Researcher: What surface does this minibinder cover on its target, a four helix bundle protein from Fulvivirga sedimenti?

The target is: MIEDKSLVGIKAKEFAIAAVRVYKNELLTKKEFIMSKQFLRSSTSIGANISEATGSYSRKDFSNKISIAYKEARESLYWLDLLHETGYITQTDFKALQETLVQINKMLFAILRSTHFGKAENKSTTDY

The starting binder, of 85 residues, is: MSELAKKVMKIAASGSLDAFMKFIRESGDPDARLEEIAENPKVLKAALEFGAKKHSKYSFNDEEKAQFLKEAIRRLAKIYRRINQ

In silico complex, binder last:
């Protein structure tokens, strides 16, 4: 559990660094400011919320922080897809960011499933 | 602010996908409506953020609604790129 958090935290930090680099090198230079600023905000928030989860006082508080990180990861994919489809981000950078983000999404989803295990709750949420 | 802009901002604030779909479909020329939205950066930003909120916070129970939103947002972003080149 803690080791799983460390791995996803490491991946989220790597993603945030890569997102900042792409923002500076491709998005600022193309003077795109609407989608790019939202992408950067959501991309850096993933790791921030994972880090907050390590300080959680309860299982419910932990799950909430991870749920927020998961939401931010999904939002980052939304902006990433739009930026790529509109030609602001190269195929090479898109592919690298997307692969890391998909890994983060899978890890966060698995953590969320494990924190809800054993409770009488509806399990009919997203497959990711 | 135009009446179009006021309507879009109200829809975005409401969070209603049904209202958004109705607004676009009722125009008789959905592409022209999307172009009007994209011409105002503030309105465009609100529409794109509405799309992000619907994609990031909720699973869709209706694939038709999800596909409609996805295509409308893609079209808006492409119009934005074309206008701002």
């Amino acid at each position: 559990m803690i080791e799983d958090k460390s791995l996803v935290g490491i991946k989220a930090k790597e993603f945030a660094i890569a997102a900042v680099r792409v923002y500076k090198n491709e998005l600022l230079t193309k003077k795109e400011f609407i989608m790019s600023k939202q992408f950067l905000r959501s991309s850096t928030s993933i790791g921030a919320n994972i880090s907050e989860a390590t300080g959680s006082y309860s299982r419910k508080d932990f799950s909430n922080k991870i749920s927020i990180a998961y939401k931010e990861a999904r939002e980052s994919l939304y902006w990433l897809d739009l930026l790529h489809e509109t030609g602001y981000i190269t195929q090479t950078d898109f592919k690298a960011l997307q692969e890391t983000l998909v890994q983060i999404n899978k890890m966060l989803f698995a953590i969320l499933r494990s924190t809800h295990f054993g409770k009488a709750e509806n399990k009919s949420t997203t497959d990711y | 602010m135009s009446e179009l802009a006021k309507k879009v901002m109200k829809i975005a604030a409401s969070g209603s996908l049904d209202a958004f779909m109705k607004f676009i479909r009722e125009s008789g020329d959905p592409d022209a409506r999307l172009e009007e939205i994209a011409e105002n950066p503030k309105v465009l930003k609100a529409a794109l953020e509405f799309g992000a909120k619907k994609h990031s916070k909720y699973s869709f129970n209706d694939e038709e609604k999800a596909q409609f939103l996805k295509e409308a947002i893609r079209r808006l972003a492409k119009i934005y790129r074309r206008i701002n080149q």

Modeller: It covers a mostly helical face, where target I34, M35, Y78, W79 and L82 form a hydrophobic patch bordered by charged residues. Binder helices 4 and 5 lie across it. All structures and outcomes here come from computed models of the complex, not from measurements.

Researcher: The first trial changes the binder by M21E and Y80L. What happens?

Modeller: It ranks far lower than the start, which remains the parent, the best design so far. Binder Y80 hydrogen-bonds to target E32 and lies against I34 and M35, while binder M21 has no consistent contact. The variant cannot be placed reliably, and either change could be responsible.

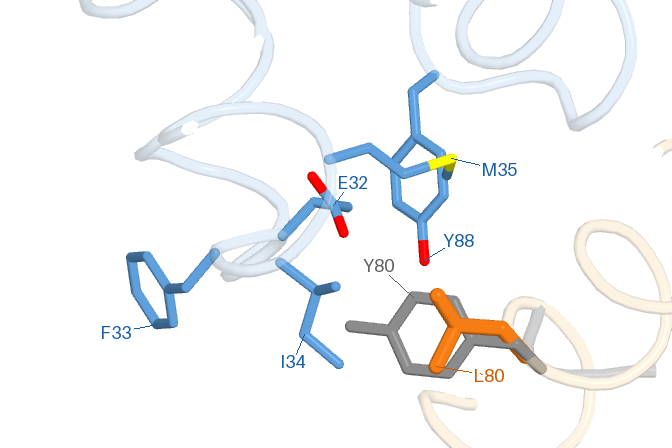
Binder Y80L, with the old side chain gray and the new one orange, beside target E32, I34 and M35 in blue. Dashes in these pictures mark polar contacts in a single prediction; a bond that most other predictions lack is treated as absent in the text.

Researcher: What about H55F?

Modeller: Predicted binding is improved, and this becomes the parent. Both rings rest against target Y78, with a backbone hydrogen bond to target R74. Binder K57 gains a backbone hydrogen bond to that arginine too. The less polar phenylalanine may be a better neighbor for the tyrosine ring.

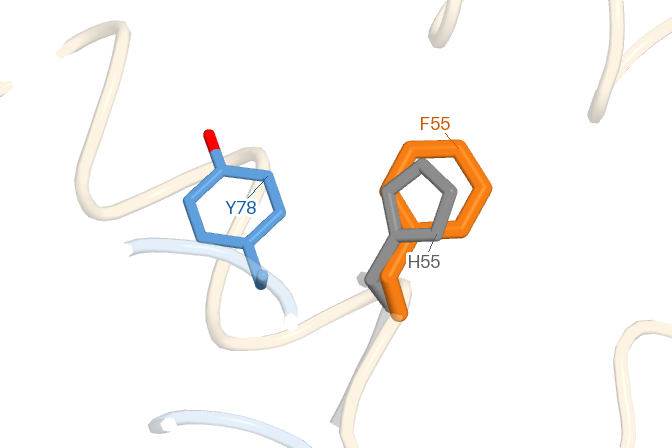
Binder H55F beside target Y78.

Researcher: And L48I, F55H, Y58F and I73V together?

Modeller: They are predicted to impair binding severely and are dropped. In the parent, binder L48, F55 and I73 all meet target Y78, and binder Y58 meets target Y70 and L112. Disturbed packing around Y78 is plausible, but the variant's position is too uncertain to tell.

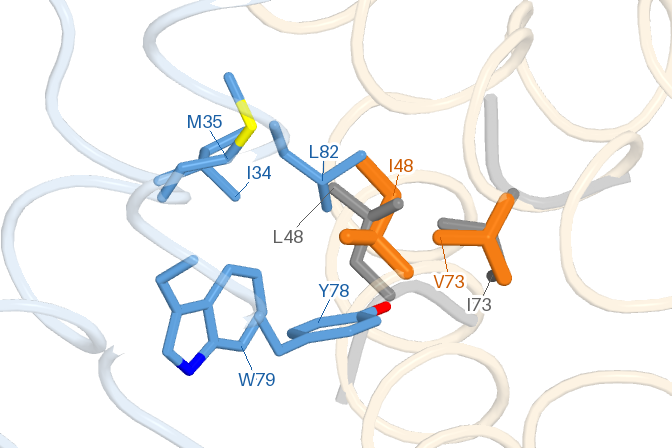
Binder L48I and I73V, overlaid on the parent's pose, with target M35, Y78, W79 and L82.

Researcher: How do L48V, E49L, Y58V and I73F fare?

Modeller: The variant ranks far lower, so the parent stays. Leucine cannot reproduce binder E49's side-chain hydrogen bonding to target Q38, and binder F73 might crowd target Y78 and L82. With no dependable model of this complex, both explanations are conjecture.

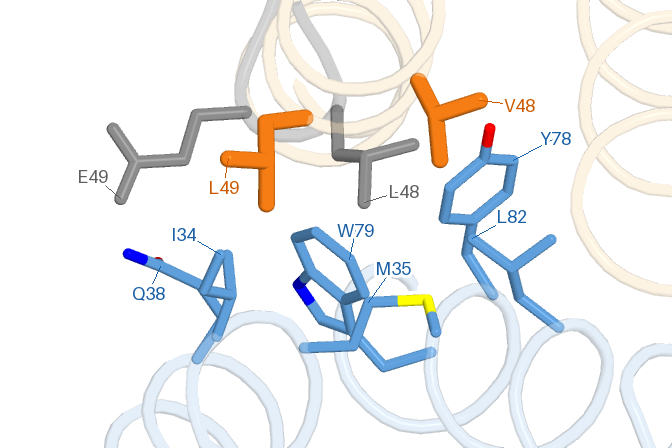
Binder L48V and E49L with target M35, Q38, Y78 and W79.

Researcher: What comes of L48F, E49Y, Y80E and R81L?

Modeller: Predicted binding is greatly reduced, and none is kept. No convincing arrangement emerges. Glutamate at binder position 80 could repel target E32, the tyrosine's hydrogen-bond partner, but the other changes also replace interface residues, including binder R81, which bonds to the backbone of target T86.

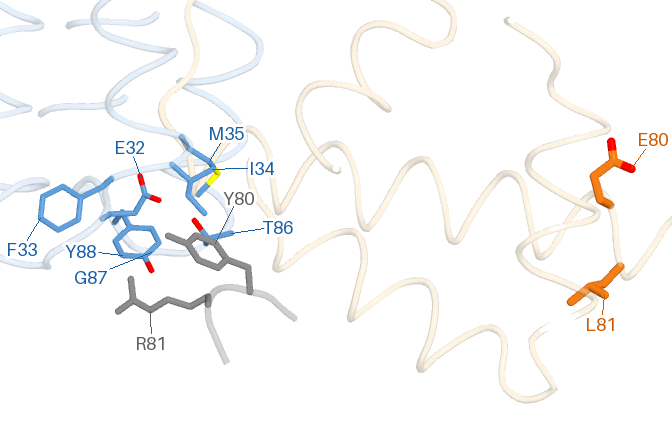
Binder Y80E and R81L, overlaid on the parent's pose, with target E32, T86 and Y88.

Researcher: And Y58F with R81Q?

Modeller: Predicted binding is essentially unchanged, and the parent stays. Binder F58 keeps target Y70 and L112 as neighbors and adds S67. Binder Q81 loses the hydrogen bond to target T86 but rests against T86 and Y88. That bond may be dispensable, or the changes may offset each other.

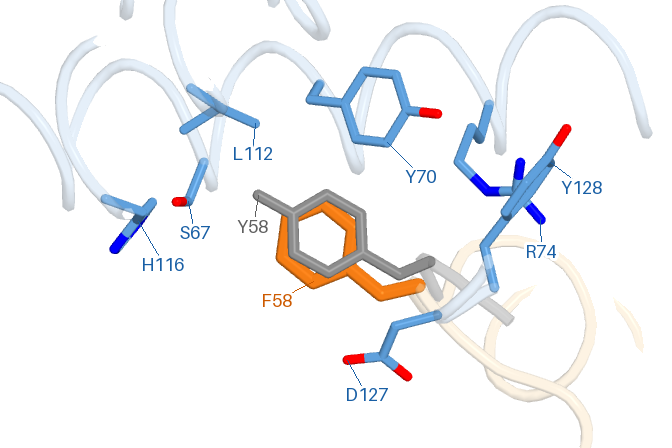
Binder Y58F with target S67, Y70 and L112.

Researcher: What do L4A and I73G do?

Modeller: They rank higher and are both carried forward. Binder position 4 has no consistent target contact either way, and G73 only grazes target Y78 and L82, where isoleucine fits closely. Binder A52, F55 and K57 lose backbone hydrogen bonds, while binder K53 gains a salt bridge to target E75, despite nearing the like-charged R41, and binder S59 hydrogen-bonds to target R74. Perhaps removing bulk lets the helices settle differently.

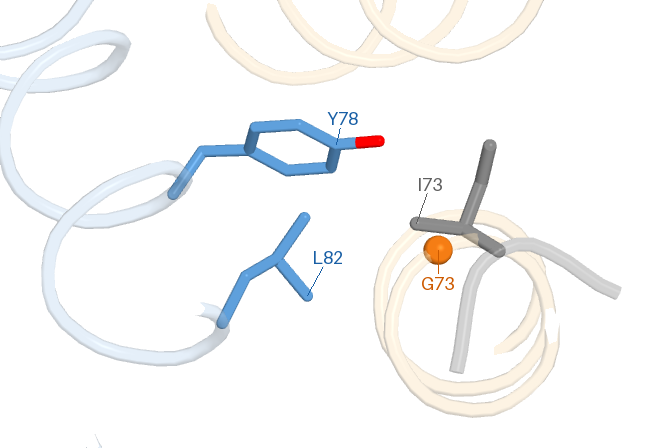
Binder I73G with target Y78 and L82.

Researcher: How about K70F and K78Y?

Modeller: The pair is computed to be strongly unfavorable and is discarded. Binder F70 stays against target D81 and adds contact with target Y78. However, the new tyrosine merely brushes target T86, and binder positions 78 and 74 both lose their salt bridges to target E85. The lost charge pairing probably outweighs the added aromatic contact.

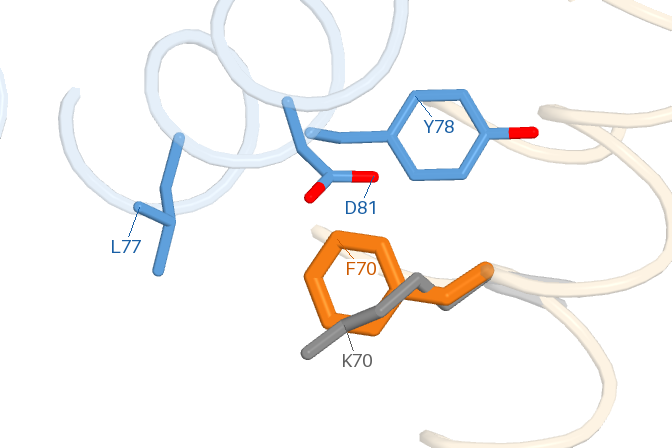
Binder K70F with target L77, Y78 and D81.

Researcher: And F55L, L69R, R74N and K78E?

Modeller: These rank far lower, leaving the parent in place. Binder R74 normally pairs with target D81 and E85, and binder K78 with E85. Removing one positive charge and reversing the other likely suits this acidic edge poorly. The variant has no reliable placement, though, and the changes near target Y78 may contribute.

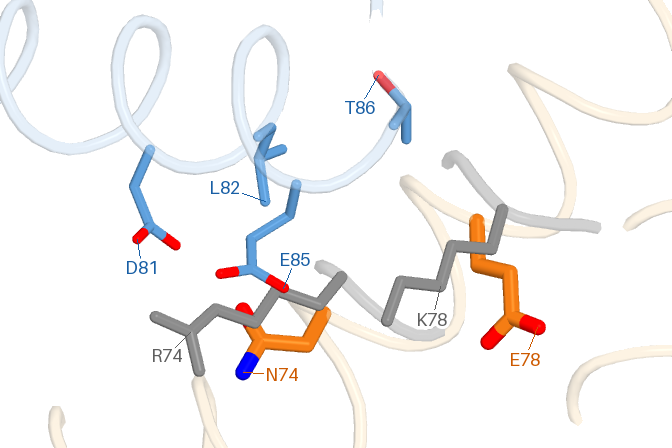
Binder R74N and K78E, overlaid on the parent's pose, with target D81 and E85.

Researcher: What is predicted for A52F, F55H and K70A?

Modeller: The variant is far inferior by the score and is set aside. Binder A52 sits against target E75, Y78 and W79, where a phenyl ring may not fit. The contacts of binder F55 with target Y78 and binder K70 with target D81 could also suffer, but the new model is too uncertain to say.

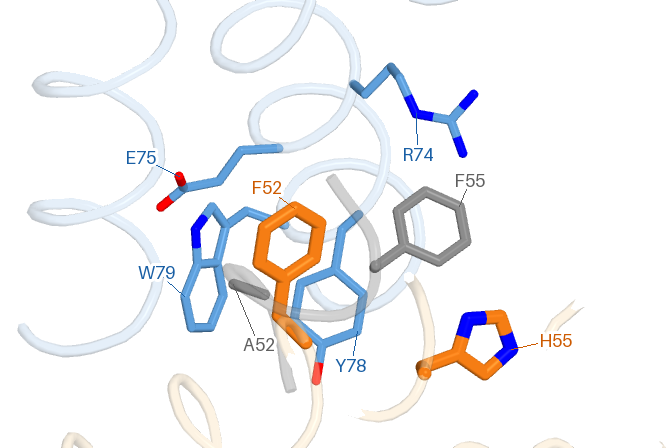
Binder A52F and F55H with target R74, E75, Y78 and W79.

Researcher: What about K70I, R81K and N84L?

Modeller: Together they are predicted to improve binding, giving a new parent. Binder I70 adds contact with target Y78 while keeping D81. Binder K81 preserves the hydrogen bond to target T86's backbone, and binder L84 now skims target E32 and Y88. Binder S59 gains a backbone hydrogen bond to target R74, while binder R74 leaves target L82. Extra nonpolar contact may help, though no change is isolated.

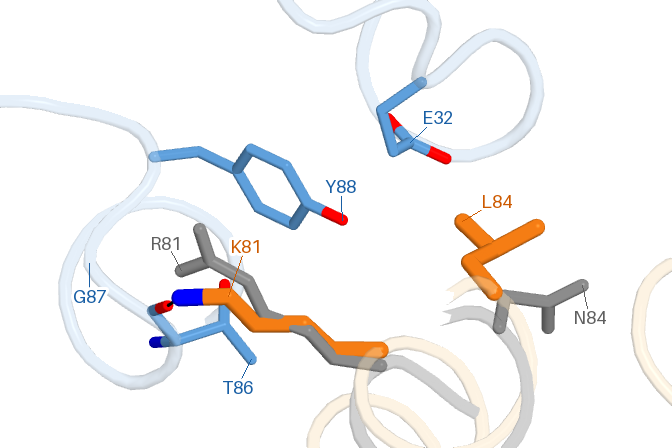
Binder R81K and N84L with target E32, T86 and Y88.

Researcher: And P41L with R74L?

Modeller: Predicted binding is sharply reduced, so neither is retained. Binder P41 has only a glancing contact with target I34, whereas binder R74 forms salt bridges with target D81 and E85. Leucine cannot make these, which seems the likelier cause, although there is no trustworthy complex to inspect.

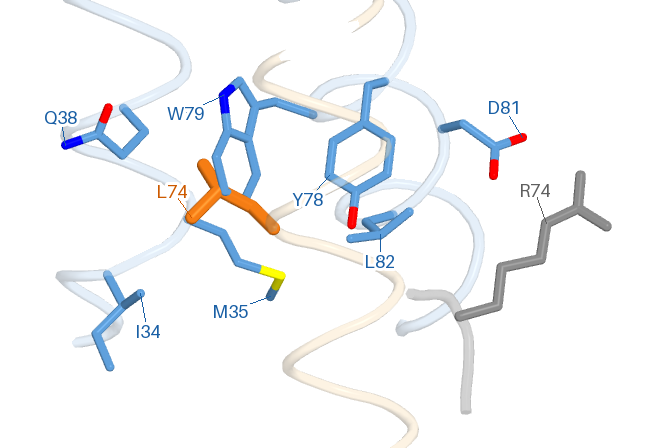
Binder R74L, overlaid on the parent's pose, with target Y78, D81 and L82.

Researcher: What does L48F do alone?

Modeller: It ranks about level with the parent, which stays. Binder L48 contacts target W79, and phenylalanine also reaches I34, M35 and L82. Meanwhile, binder K45 loses target I34, and binder S56 trades packing against target K71 for a hydrogen bond to its backbone. The ring apparently fits, but its wider reach brings no predicted gain.

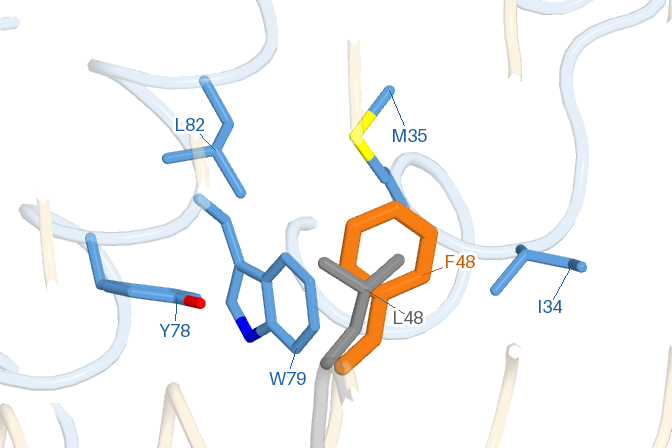
Binder L48F with target I34, M35, W79 and L82.

Researcher: How do F23L, A52G, F60P and Y80L fare?

Modeller: The set is computed to be favorable and becomes the parent. Binder position 23 has no consistent contact, and G52 only brushes the alanine's former partners. Binder P60 meets target Y70 instead of R74 and F109. Binder L80 keeps target I34 and M35 but loses E32, and binder S59 loses its backbone hydrogen bond. These thinner contacts do not explain the gain. Since Y80L is tolerated here, the first trial's result may reflect M21E or the different parent.

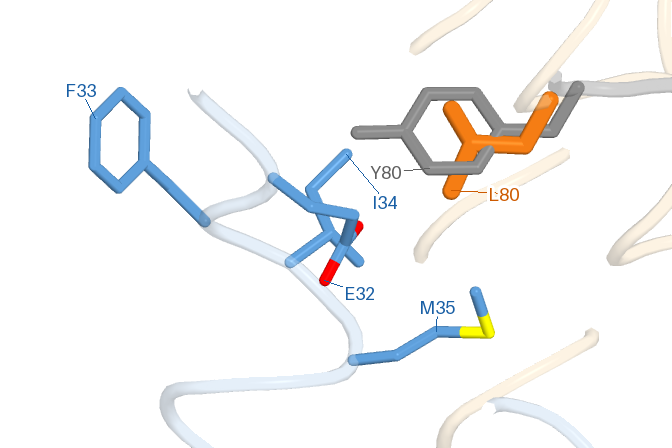
Binder Y80L with target E32, I34 and M35.

Researcher: And L48F, I70D, A77F and L80W?

Modeller: They rank far lower and are not adopted. Aspartate at binder position 70 could repel the neighboring target D81. Binder L48, A77 and L80 already lie against the hydrophobic patch, so enlarging them together may overfill it. The variant's placement is too doubtful to confirm either idea.

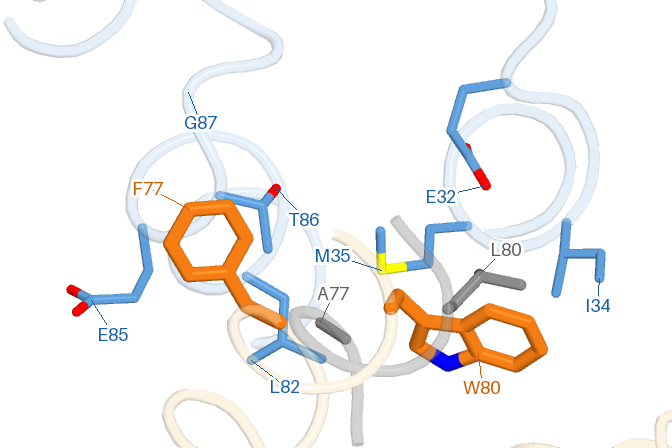
Binder A77F and L80W, overlaid on the parent's pose, with target I34, M35 and L82.

Researcher: What about S56A, P60R, R74D and L80I?

Modeller: They are predicted to impair binding greatly, and the parent stands. Binder D74 would face target D81 and E85 with like charge in place of salt bridges. Repulsion is plausible, but binder S56, P60 and L80 also contact the target, and no reliable arrangement is found.

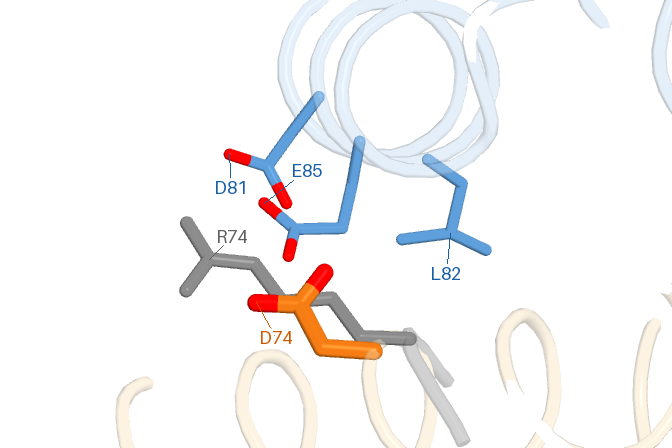
Binder R74D, overlaid on the parent's pose, with target D81, L82 and E85.

Researcher: Which design is best overall?

Modeller: The one carrying L4A, F23L, A52G, H55F, F60P, K70I, I73G, Y80L, R81K and N84L. It ranks far higher than the start, with a confidently predicted interface.

Its sequence is: MSEAAKKVMKIAASGSLDAFMKLIRESGDPDARLEEIAENPKVLKAALEFGGKKFSKYSPNDEEKAQFLIEAGRRLAKILKRILQ

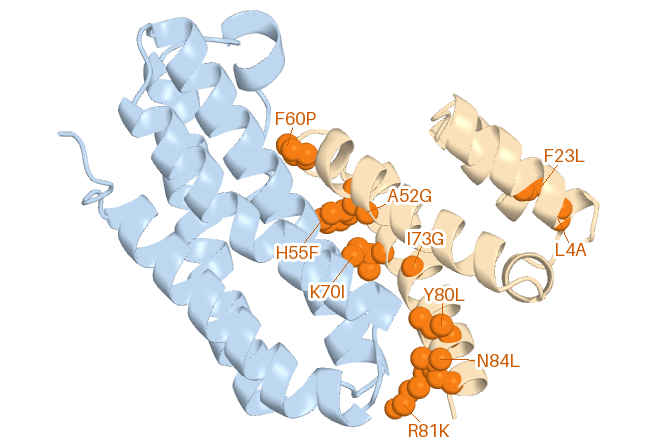
The final complex, with the target pale blue, the binder pale orange and side chains that differ from the start as orange spheres.

Researcher: So what does this target want from a binder?

Modeller: The predictions favor positive side chains at binder positions 74 and 78, facing the acidic edge at target D81 and E85. Every variant replacing either ranks far lower, though always alongside other changes. They also favor nonpolar cover for the hydrophobic patch: binder L48 on target W79, binder F55 and I70 on target Y78, and binder A77 and L80 around target M35. Of these, only F55 shows a gain in isolation. At the margins, binder S59 and K81 supply hydrogen bonds to target R74 and T86, respectively.

Binder positions 52 and 73 appear best kept small. The predictions argue against acidic residues facing target E32, D81 or E85, and against adding several bulky rings to the interface at once.